Shaping an antibody around a cysteine of a NifU-like protein

A cysteine just beyond a proline and an alanine is the most distinctive residue of this site on a eukaryotic NIF system FeS cluster assembly NifU N-terminal domain-containing protein. The binder is an antibody Fv with a heavy chain (HC) and a light chain (LC), each numbered sequentially as shown. All structures and outcomes here are computed, and none has been measured in an experiment.

Target: RLYHENVIDHYENPRNVGAMDKNAKDVGTGLVGAPACGDVMKLQIQVDENGTIVDSKFKTFGCGSAIASSSVATEWLKGKSVEDCLKIKNTDIASHLKLPPVKLHCSMLAEDAIKAAISDYKRKQ

Starting design: VH: EVQLEESGPELVKPGASVKISCKASGYTFTKYAINWLRQKPGQGLEWIGWVTPGLDFYNEKFKDKATLTADTSSSIVYMHLSSLTSDDNAVYFCTRYDKKTDKMYWGEGTLLTVSS VL: DILMTQTPLSLPVSLGDQASISCRSSQSVLDSDGDLQLEWYLQKPGQSPTLLIYKASNRASGVPDRFSGSGSGTDFTLKISRVEAEDLGVYYCFQYVGLTFTFGAGTKLEVK

Modelled complex:
């Protein structure tokens, strides 16, 4: 049961649910997934003048594993530099949540969302 | 069976706004996005955007024209169209796509007429 | 956004001719499973579009074998080997990869 407790915690008590102004220059927005496939993840970062993530928010359409992956990702981003956030891998998220094989795509979406948010932020600079 | 029931025809004046509804039944509402499309007389299909509980996404052409919302408690999706002109004369469809079955479900369409 | 460009926009034919309709996407329509998320629809006047081809090359149930789809990545073709009267109408390509659901502008197949 231990492999499901972290999913349940982040699903029932998701961290950092919310939204930021996507037009702000200090905000990066990643929107990934496919509504036809039933999973869409929006992840946002707010970056200070030193390149440090000071806040992160998400909204996710999908299963509990997708919500938990988003929740974990937003927690892990805070306090890191933009460059260090690119080191977060789907395998780290999947291992922490103990995702079963059929749910591994949820951690891949979270990694993709991080990359998309950083890319959007950098484009605005 | 999957059903998408759209609100009835709308006749409005230029400059007005309208809100079109799509009531979904026959499936788990929160598991699928609802798309909105339009078709002007004698013209092709245009995708406007999609909405889920909590997320939406728009065709860039329509981002300042349309606002999509979902009410999970009633299983109704709404499309609000603003600053209407005769260019908005069309039939508006809500649809739901199912990748697993390659099937798109269509509402019957809502005729919008903008006239002075 | 993925732009879907159909050519030609109007295709006059004689009955019995072969017809060929092209669709080009601005980005790949290949999903993570290796499937092409590209469909072809026929719309007759006063009707909703009817599915002809899914995943670029698979005929939907009940579609005659004179219809065939082909292509890869970004370039797709619908062929009708011998056009019949019931084939007349507007043909659309459609993609649903990622975040967008977009149709091409349509190709009107009509008798010249």
């Amino acid at each position: 049961r231990l492999y499901h407790e972290n999913v349940i915690d982040h699903y029932e008590n998701p961290r950092n649910v919310g939204a930021m102004d996507k037009n702000a220059k200090d905000v990066g927005t990643g929107l990934v997934g496919a509504p036809a496939c039933g999973d869409v993840m929006k992840l946002q970062i707010q970056v200070d003048e030193n390149g440090t993530i000071v806040d992160s928010k998400f909204k996710t359409f999908g299963c509990g594993s997708a919500i938990a992956s988003s929740s974990v990702a937003t927690e892990w981003l805070k306090g890191k530099s933009v460059e260090d956030c690119l080191k977060i891998k789907n395998t780290d998220i999947a291992s922490h949540l103990k995702l079963p094989p059929v749910k591994l795509h949820c951690s891949m979406l979270a990694e993709d969302a991080i990359k998309a948010a950083i890319s959007d932020y950098k484009r605005k600079q | 069976e999957v059903q998408l029931e759209e609100s009835g025809p709308e006749l409005v004046k230029p400059g007005a706004s309208v809100k079109i509804s799509c009531k979904a039944s026959g499936y788990t509402f929160t598991k699928y996005a609802i798309n909105w499309l339009r078709q002007k007389p004698g013209q092709g299909l245009e995708w406007i955007g999609w909405v889920t509980p909590g997320l939406d996404f728009y065709n860039e052409k329509f981002k300042d024209k349309a606002t999509l919302t979902a009410d999970t408690s009633s299983s109704i999706v709404y499309m609000h169209l603003s600053s209407l002109t005769s260019d908005d004369n069309a039939v508006y469809f809500c649809t739901r796509y199912d990748k697993k079955t390659d099937k798109m479900y269509w509402g019957e369409g809502t005729l919008l007429t903008v006239s002075s | 956004d993925i732009l879907m460009t159909q050519t030609p926009l109007s295709l006059p034919v004689s009955l019995g001719d072969q017809a060929s309709i092209s669709c080009r996407s601005s980005q790949s329509v290949l999903d993570s499973d290796g499937d092409l998320q590209l469909e072809w629809y026929l719309q007759k006047p006063g009707q909703s579009p009817t599915l002809l081809i899914y995943k670029a090359s698979n005929r939907a149930s009940g579609v005659p074998d004179r219809f065939s789809g082909s292509g890869s990545g970004t370039d797709f073709t619908l062929k009708i080997s011998r056009v019949e009267a019931e084939d007349l109408g507007v043909y659309y390509c459609f993609q649903y990869v990622g975040l967008t659901f977009t149709f091409g502008a349509g190709t009107k197949l009509e008798v010249k």

Target Pro35, Ala36 and Cys37 lie in a helical segment, with His105 in another helix. Target strands supply the hydrophobic Leu31, Val32, Val40 and Phe61, along with Lys42 and Lys59. Each variant is built on, and compared with, the working design, the best so far.

The first variant is HC Gly54Asp + LC Asp31His + LC Ser32Tyr. The glycine grazes target Lys59, and neither LC residue, both in CDR-L1, makes a steady contact. The variant is predicted to bind more strongly than the start and becomes the working design. LC His31 packs on target Cys37, and LC Tyr32 packs against and hydrogen-bonds to target His105, while HC Asp54 remains peripheral. The rings probably help by reaching previously unused surface, though the three mutations share the credit.

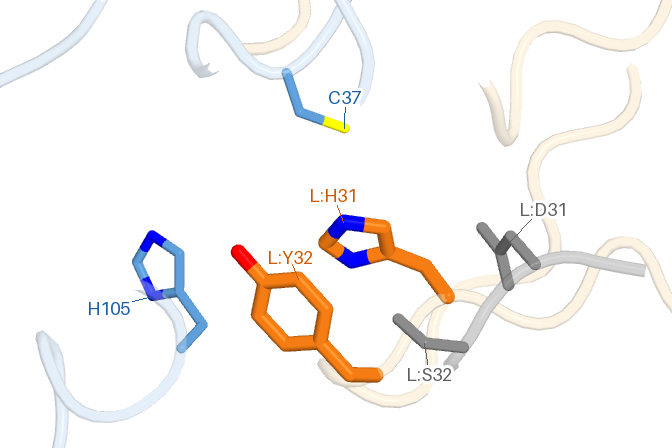
LC Ser32Tyr and LC Asp31His beside target Cys37 and His105, with old side chains gray, new ones orange and target residues blue. Each close-up shows one of several predicted models, with close polar atoms joined by dashes; some don't hold up in repeat predictions, and the text doesn't count them.

HC Ala33Ile + LC Tyr32His + LC Leu99His alters an alanine skimming target Pro35 and Phe61, the tyrosine on target His105, and a CDR-L3 leucine resting on target Leu31. These mutations make predicted binding far worse. The isoleucine packs on Pro35 and Phe61, but LC His32 only brushes His105, and LC His99 leaves Leu31. Losing the fit between the two leucines may outweigh the added packing.

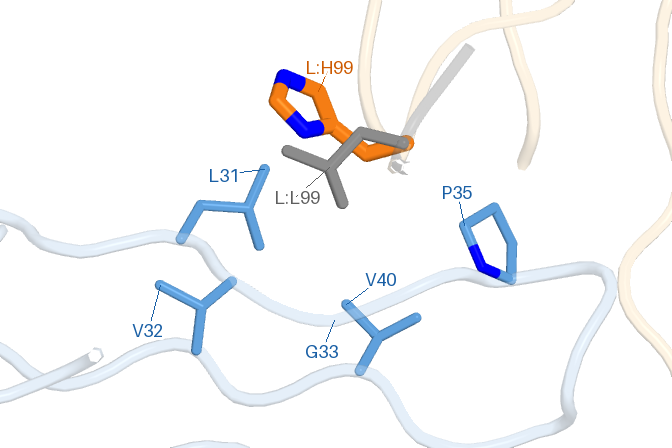
LC Leu99His with target Leu31, Gly33 and Pro35.

In HC Thr52Ala + HC Tyr97Pro + HC Lys99Arg, the original residues lie against target Phe61, Ala36 and Cys37, respectively. Modelled binding worsens. Each replacement keeps its partner, so the contacts do not explain the decline; proline may constrain the CDR-H3 backbone unfavorably.

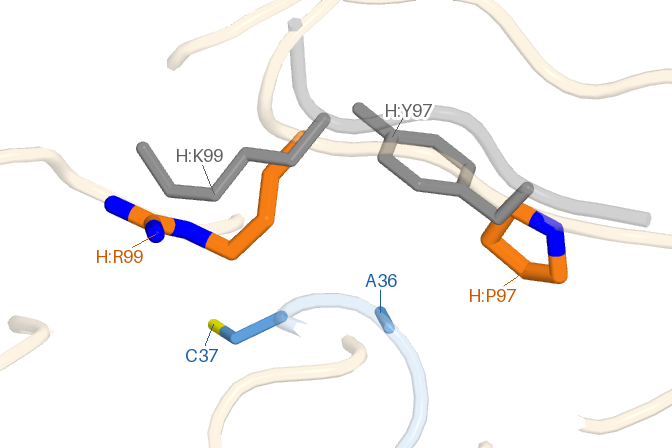
HC Lys99Arg and HC Tyr97Pro at target Ala36 and Cys37.

HC Lys31Arg + LC Tyr32Trp changes a lysine at the edge of target Phe61 and the tyrosine bonded to target His105. If both are introduced, binding is expected to stay about the same, so neither is kept. The arginine remains marginal, and the tryptophan packs on His105 without the hydrogen bond, suggesting that the bond is dispensable.

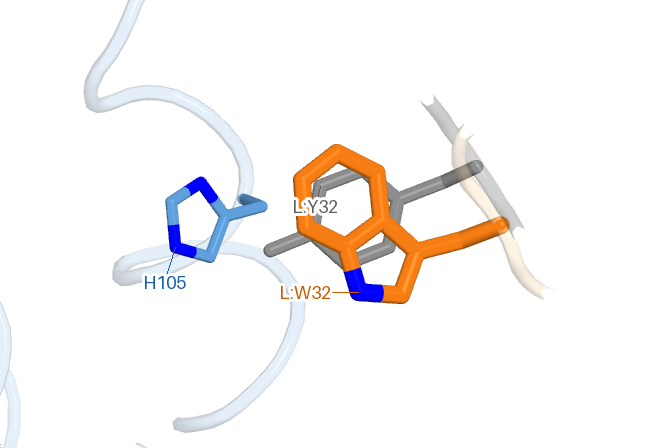
LC Tyr32Trp against target His105.

HC Thr52Val + LC His31Asn + LC Gln37Met replaces the threonine on target Phe61, the histidine on target Cys37 and a glutamine that just reaches Cys37. This variant is predicted to bind about as strongly as the working design, which stands. Valine and asparagine preserve their predecessors' packing, while methionine grazes target Ala36, and LC Phe101 loses its contact with that alanine. Covering Cys37 apparently does not require a ring.

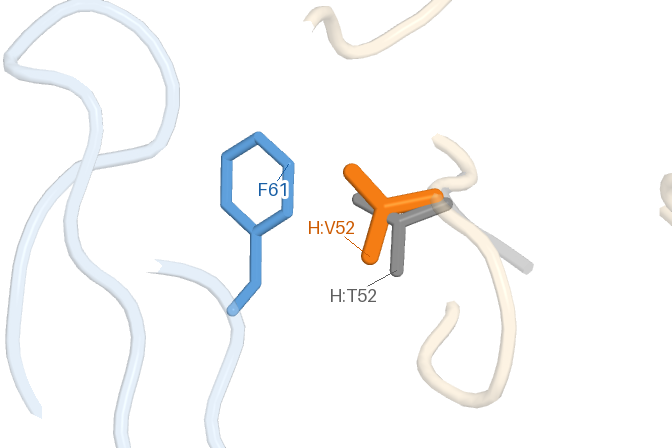
HC Thr52Val against target Phe61.

HC Lys31Arg + LC Tyr32Lys + LC Phe101Met involves the lysine near target Phe61, the tyrosine on target His105 and a phenylalanine covering target Pro35 and Ala36. The combination makes little difference to computed binding and is set aside. LC Lys32 only skims target Asp112, and the methionine has no steady contact. Neither lost ring seems essential.

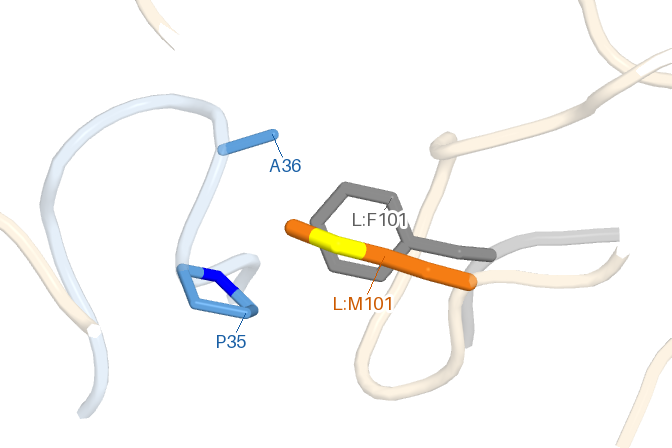
LC Phe101Met near target Pro35 and Ala36.

With HC Tyr32Glu + LC His31Tyr + LC Leu99Met, the outgoing residues are a tyrosine bordering target Phe61, the histidine on target Cys37 and the leucine on target Leu31. Predicted binding worsens sharply. Yet LC Tyr31 adds target Ala34, the methionine extends to target Val32 and Gly33, and LC Tyr32 gains target Met108, Leu109 and a hydrogen bond to Asp112. HC Leu55 loses target Lys59, but the contacts hardly explain so large a fall. The HC tyrosine may support its own loop in a way glutamate cannot.

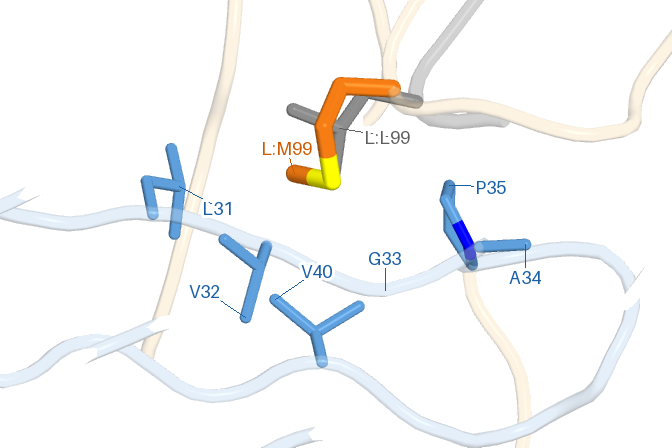
LC Leu99Met with target Leu31, Val32 and Gly33.

HC Thr30Trp + LC His31Trp + LC Leu99Gln changes a threonine on the fringe of target Phe61 and, again, the partners of target Cys37 and Leu31. With these in place, binding is expected to weaken greatly. HC Trp30 stays peripheral, LC Trp31 spreads over target Gly33, Ala34, Cys37 and Leu109, and the glutamine keeps Leu31 while bonding to the backbone of Gly33. The extra contacts may come at the price of crowding, or of burying a polar amide beside hydrophobic residues.

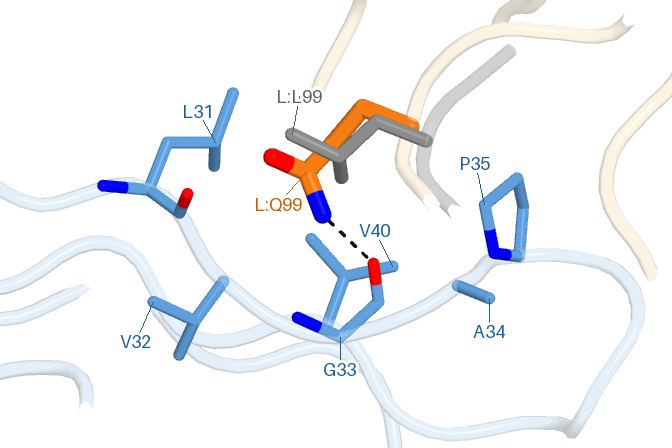
LC Leu99Gln with target Leu31, Val32 and Gly33.

In HC Thr30Ser + HC Leu55Asp + HC Lys99Met, the threonine borders target Phe61, the lysine lies on target Cys37, and the CDR-H2 leucine spans target Val40, Lys42, Lys59 and Phe61. The variant is predicted to bind much less strongly. Serine and methionine keep the old contacts, while aspartate forms a salt bridge with Lys42. The binder shifts, and HC Trp50, Thr52 and Phe57 lose their packing on target Val40, Phe61 and Leu31. An exposed ion pair probably cannot replace a leucine fitted among hydrophobic groups and lysine stems.

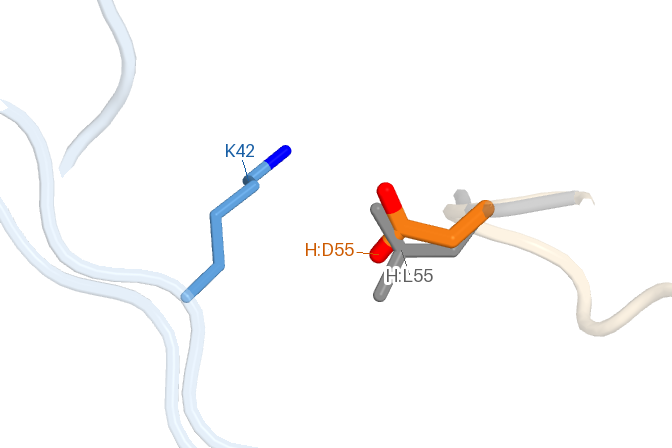
HC Leu55Asp and target Lys42, with the old binder superimposed on the new pose.

HC Thr52Val + LC Phe101Trp revisits the threonine on target Phe61 and the phenylalanine on target Pro35 and Ala36. The pair improves predicted binding, and this variant becomes the working design. Valine still packs on Phe61, but tryptophan only brushes Ala36, and LC Tyr96 loses that contact, so the contacts do not account for the gain. Valine offers the aromatic ring a methyl in place of a hydroxyl, although it brought no net gain in its earlier combination; tryptophan might improve packing within the antibody.

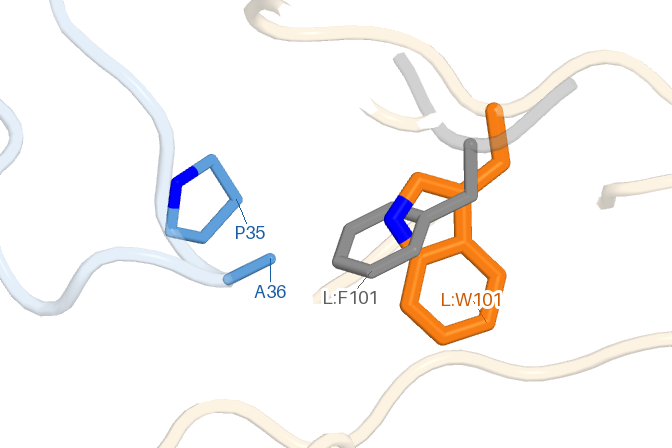
LC Phe101Trp near target Pro35 and Ala36.

HC Phe57His + HC Lys99Asp + LC Gln37Arg alters the ring on target Leu31, the lysine on target Cys37 and the glutamine near it. Modelled binding holds, and the working design is retained. All three positions keep their contacts. Since the charge reversal at HC 99 is tolerated here, that position seems to supply packing more than a particular charge.

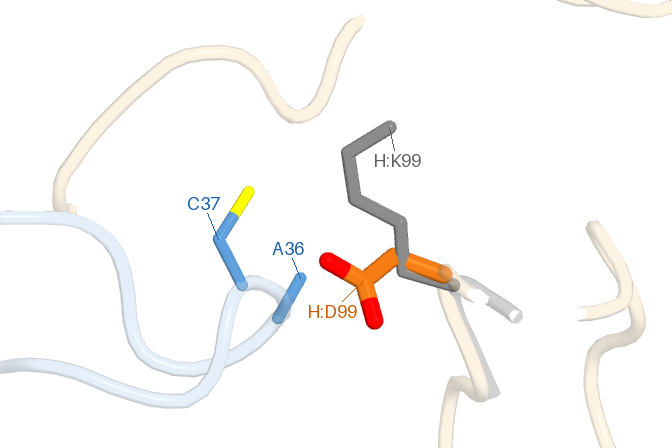
HC Lys99Asp beside target Ala36 and Cys37.

HC Tyr32Asn + HC Phe57Tyr + HC Lys99His changes the tyrosine bordering target Phe61 and the residues on target Leu31 and Cys37. Once these are introduced, binding is expected to weaken markedly. The contacts persist, and histidine adds a hydrogen bond to the backbone of target Ala36, leaving the decline unexplained. This second poor result without HC Tyr32 is consistent with a structural role for its ring.

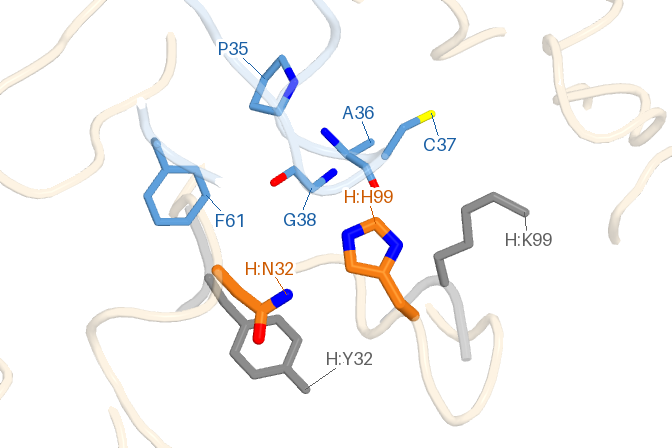
HC Lys99His and HC Tyr32Asn near target Ala36, Cys37 and Phe61, with the old binder superimposed on the new pose.

HC Tyr97Arg + LC Gly98Ile replaces the tyrosine on target Ala36 and a CDR-L3 glycine skirting target Gly33, Ala34 and Pro35. The variant is predicted to bind far less strongly. Arginine barely reaches Ala36, and isoleucine gains no firm contact, although neighboring LC Leu99 touches more of the target. A charged group suits the alanine's methyl poorly, and the branched isoleucine may distort a loop that relies on glycine.

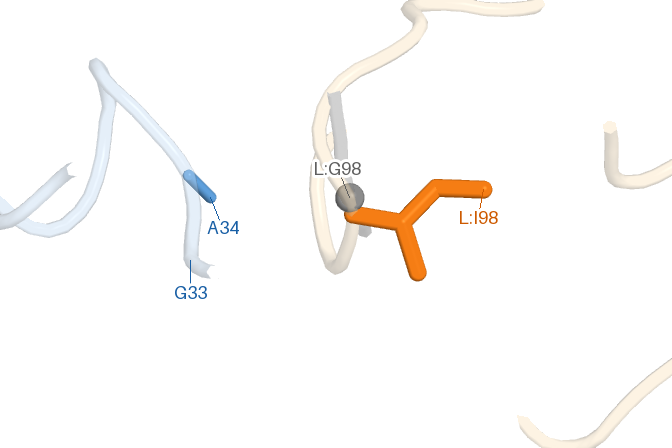
LC Gly98Ile beside target Gly33 and Ala34.

LC Tyr32Asn + LC Leu99Trp exchanges the partners of target His105 and Leu31. Together they make computed binding much worse. Asparagine has no steady contact, while tryptophan packs on target Leu31, Val32 and Val40 and bonds to the backbone of Val32 and Gly33. HC Tyr97 loses target Ala36 as LC Tyr96 regains it. Because losing the His105 contact was tolerated earlier, the bulky tryptophan is the likelier cause.

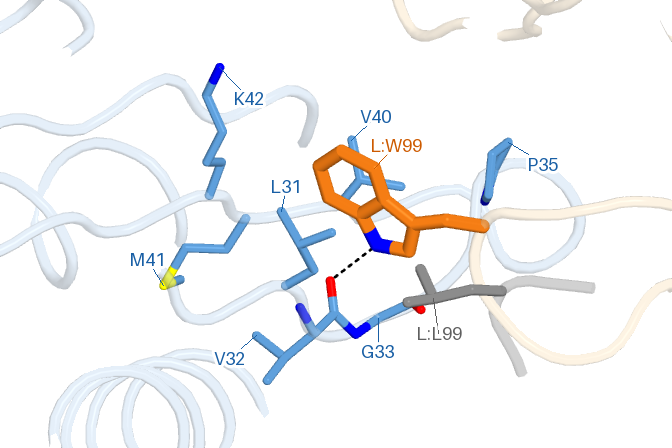
LC Leu99Trp with target Leu31, Val32, Gly33 and Val40.

LC His31Asp + LC Gly98Glu changes the histidine on target Cys37 and the glycine alongside target Gly33, Ala34 and Pro35. Predicted binding worsens. Aspartate loses Cys37 and glutamate remains marginal, though LC Tyr32 gains target Met108, Leu109 and Asp112. Uncovering the cysteine and placing a carboxylate beside an uncharged stretch may both contribute.

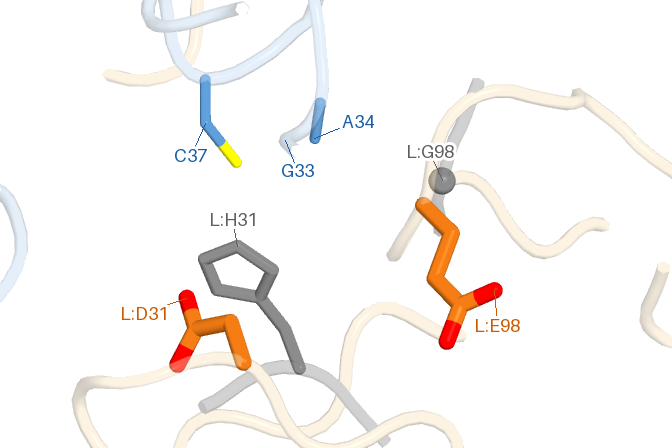
LC Gly98Glu and LC His31Asp near target Gly33, Ala34 and Cys37.

The best design overall carries HC Thr52Val + HC Gly54Asp + LC Asp31His + LC Ser32Tyr + LC Phe101Trp. It is predicted to bind better than the start, and its interface is modelled with confidence.

Final design: VH: EVQLEESGPELVKPGASVKISCKASGYTFTKYAINWLRQKPGQGLEWIGWVVPDLDFYNEKFKDKATLTADTSSSIVYMHLSSLTSDDNAVYFCTRYDKKTDKMYWGEGTLLTVSS VL: DILMTQTPLSLPVSLGDQASISCRSSQSVLHYDGDLQLEWYLQKPGQSPTLLIYKASNRASGVPDRFSGSGSGTDFTLKISRVEAEDLGVYYCFQYVGLTWTFGAGTKLEVK

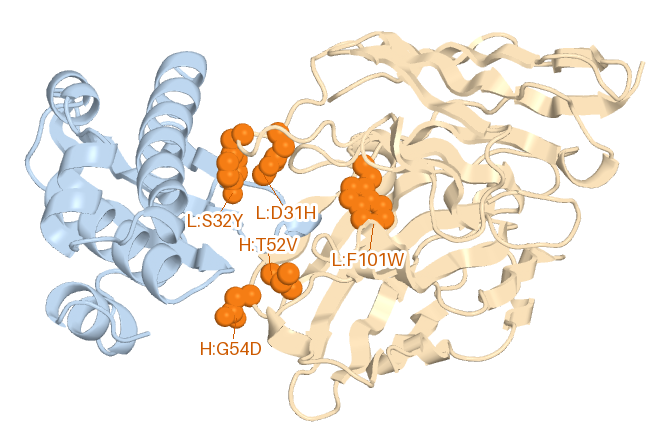
The final complex, with the target pale blue, the binder pale orange and side chains that differ from the start as orange spheres.

For this target, the predictions favor hydrophobic side chains that fit without crowding: HC Trp50 on target Pro35 and Val40, HC Val52 on target Phe61, HC Leu55 across target Val40, Lys42 and Lys59, and HC Tyr97 on target Ala36. Target Leu31 is served by a ring at HC 57 and leucine at LC 99, where every replacement belongs to a much poorer variant. Target Cys37 is covered by HC 99, where lysine or aspartate can serve, and by a moderately sized polar residue, histidine or asparagine, at LC 31. Tyrosine suits LC 32 opposite target His105, with some latitude, and tryptophan is accommodated at LC 101.

The predictions also favor keeping HC Tyr32 and LC Gly98 despite their slight contacts, and avoiding aspartate at HC 55 or larger rings at LC 31. Because the mutations came in combination, these preferences are inferences, and they repeatedly show that added contacts or hydrogen bonds need not improve predicted binding.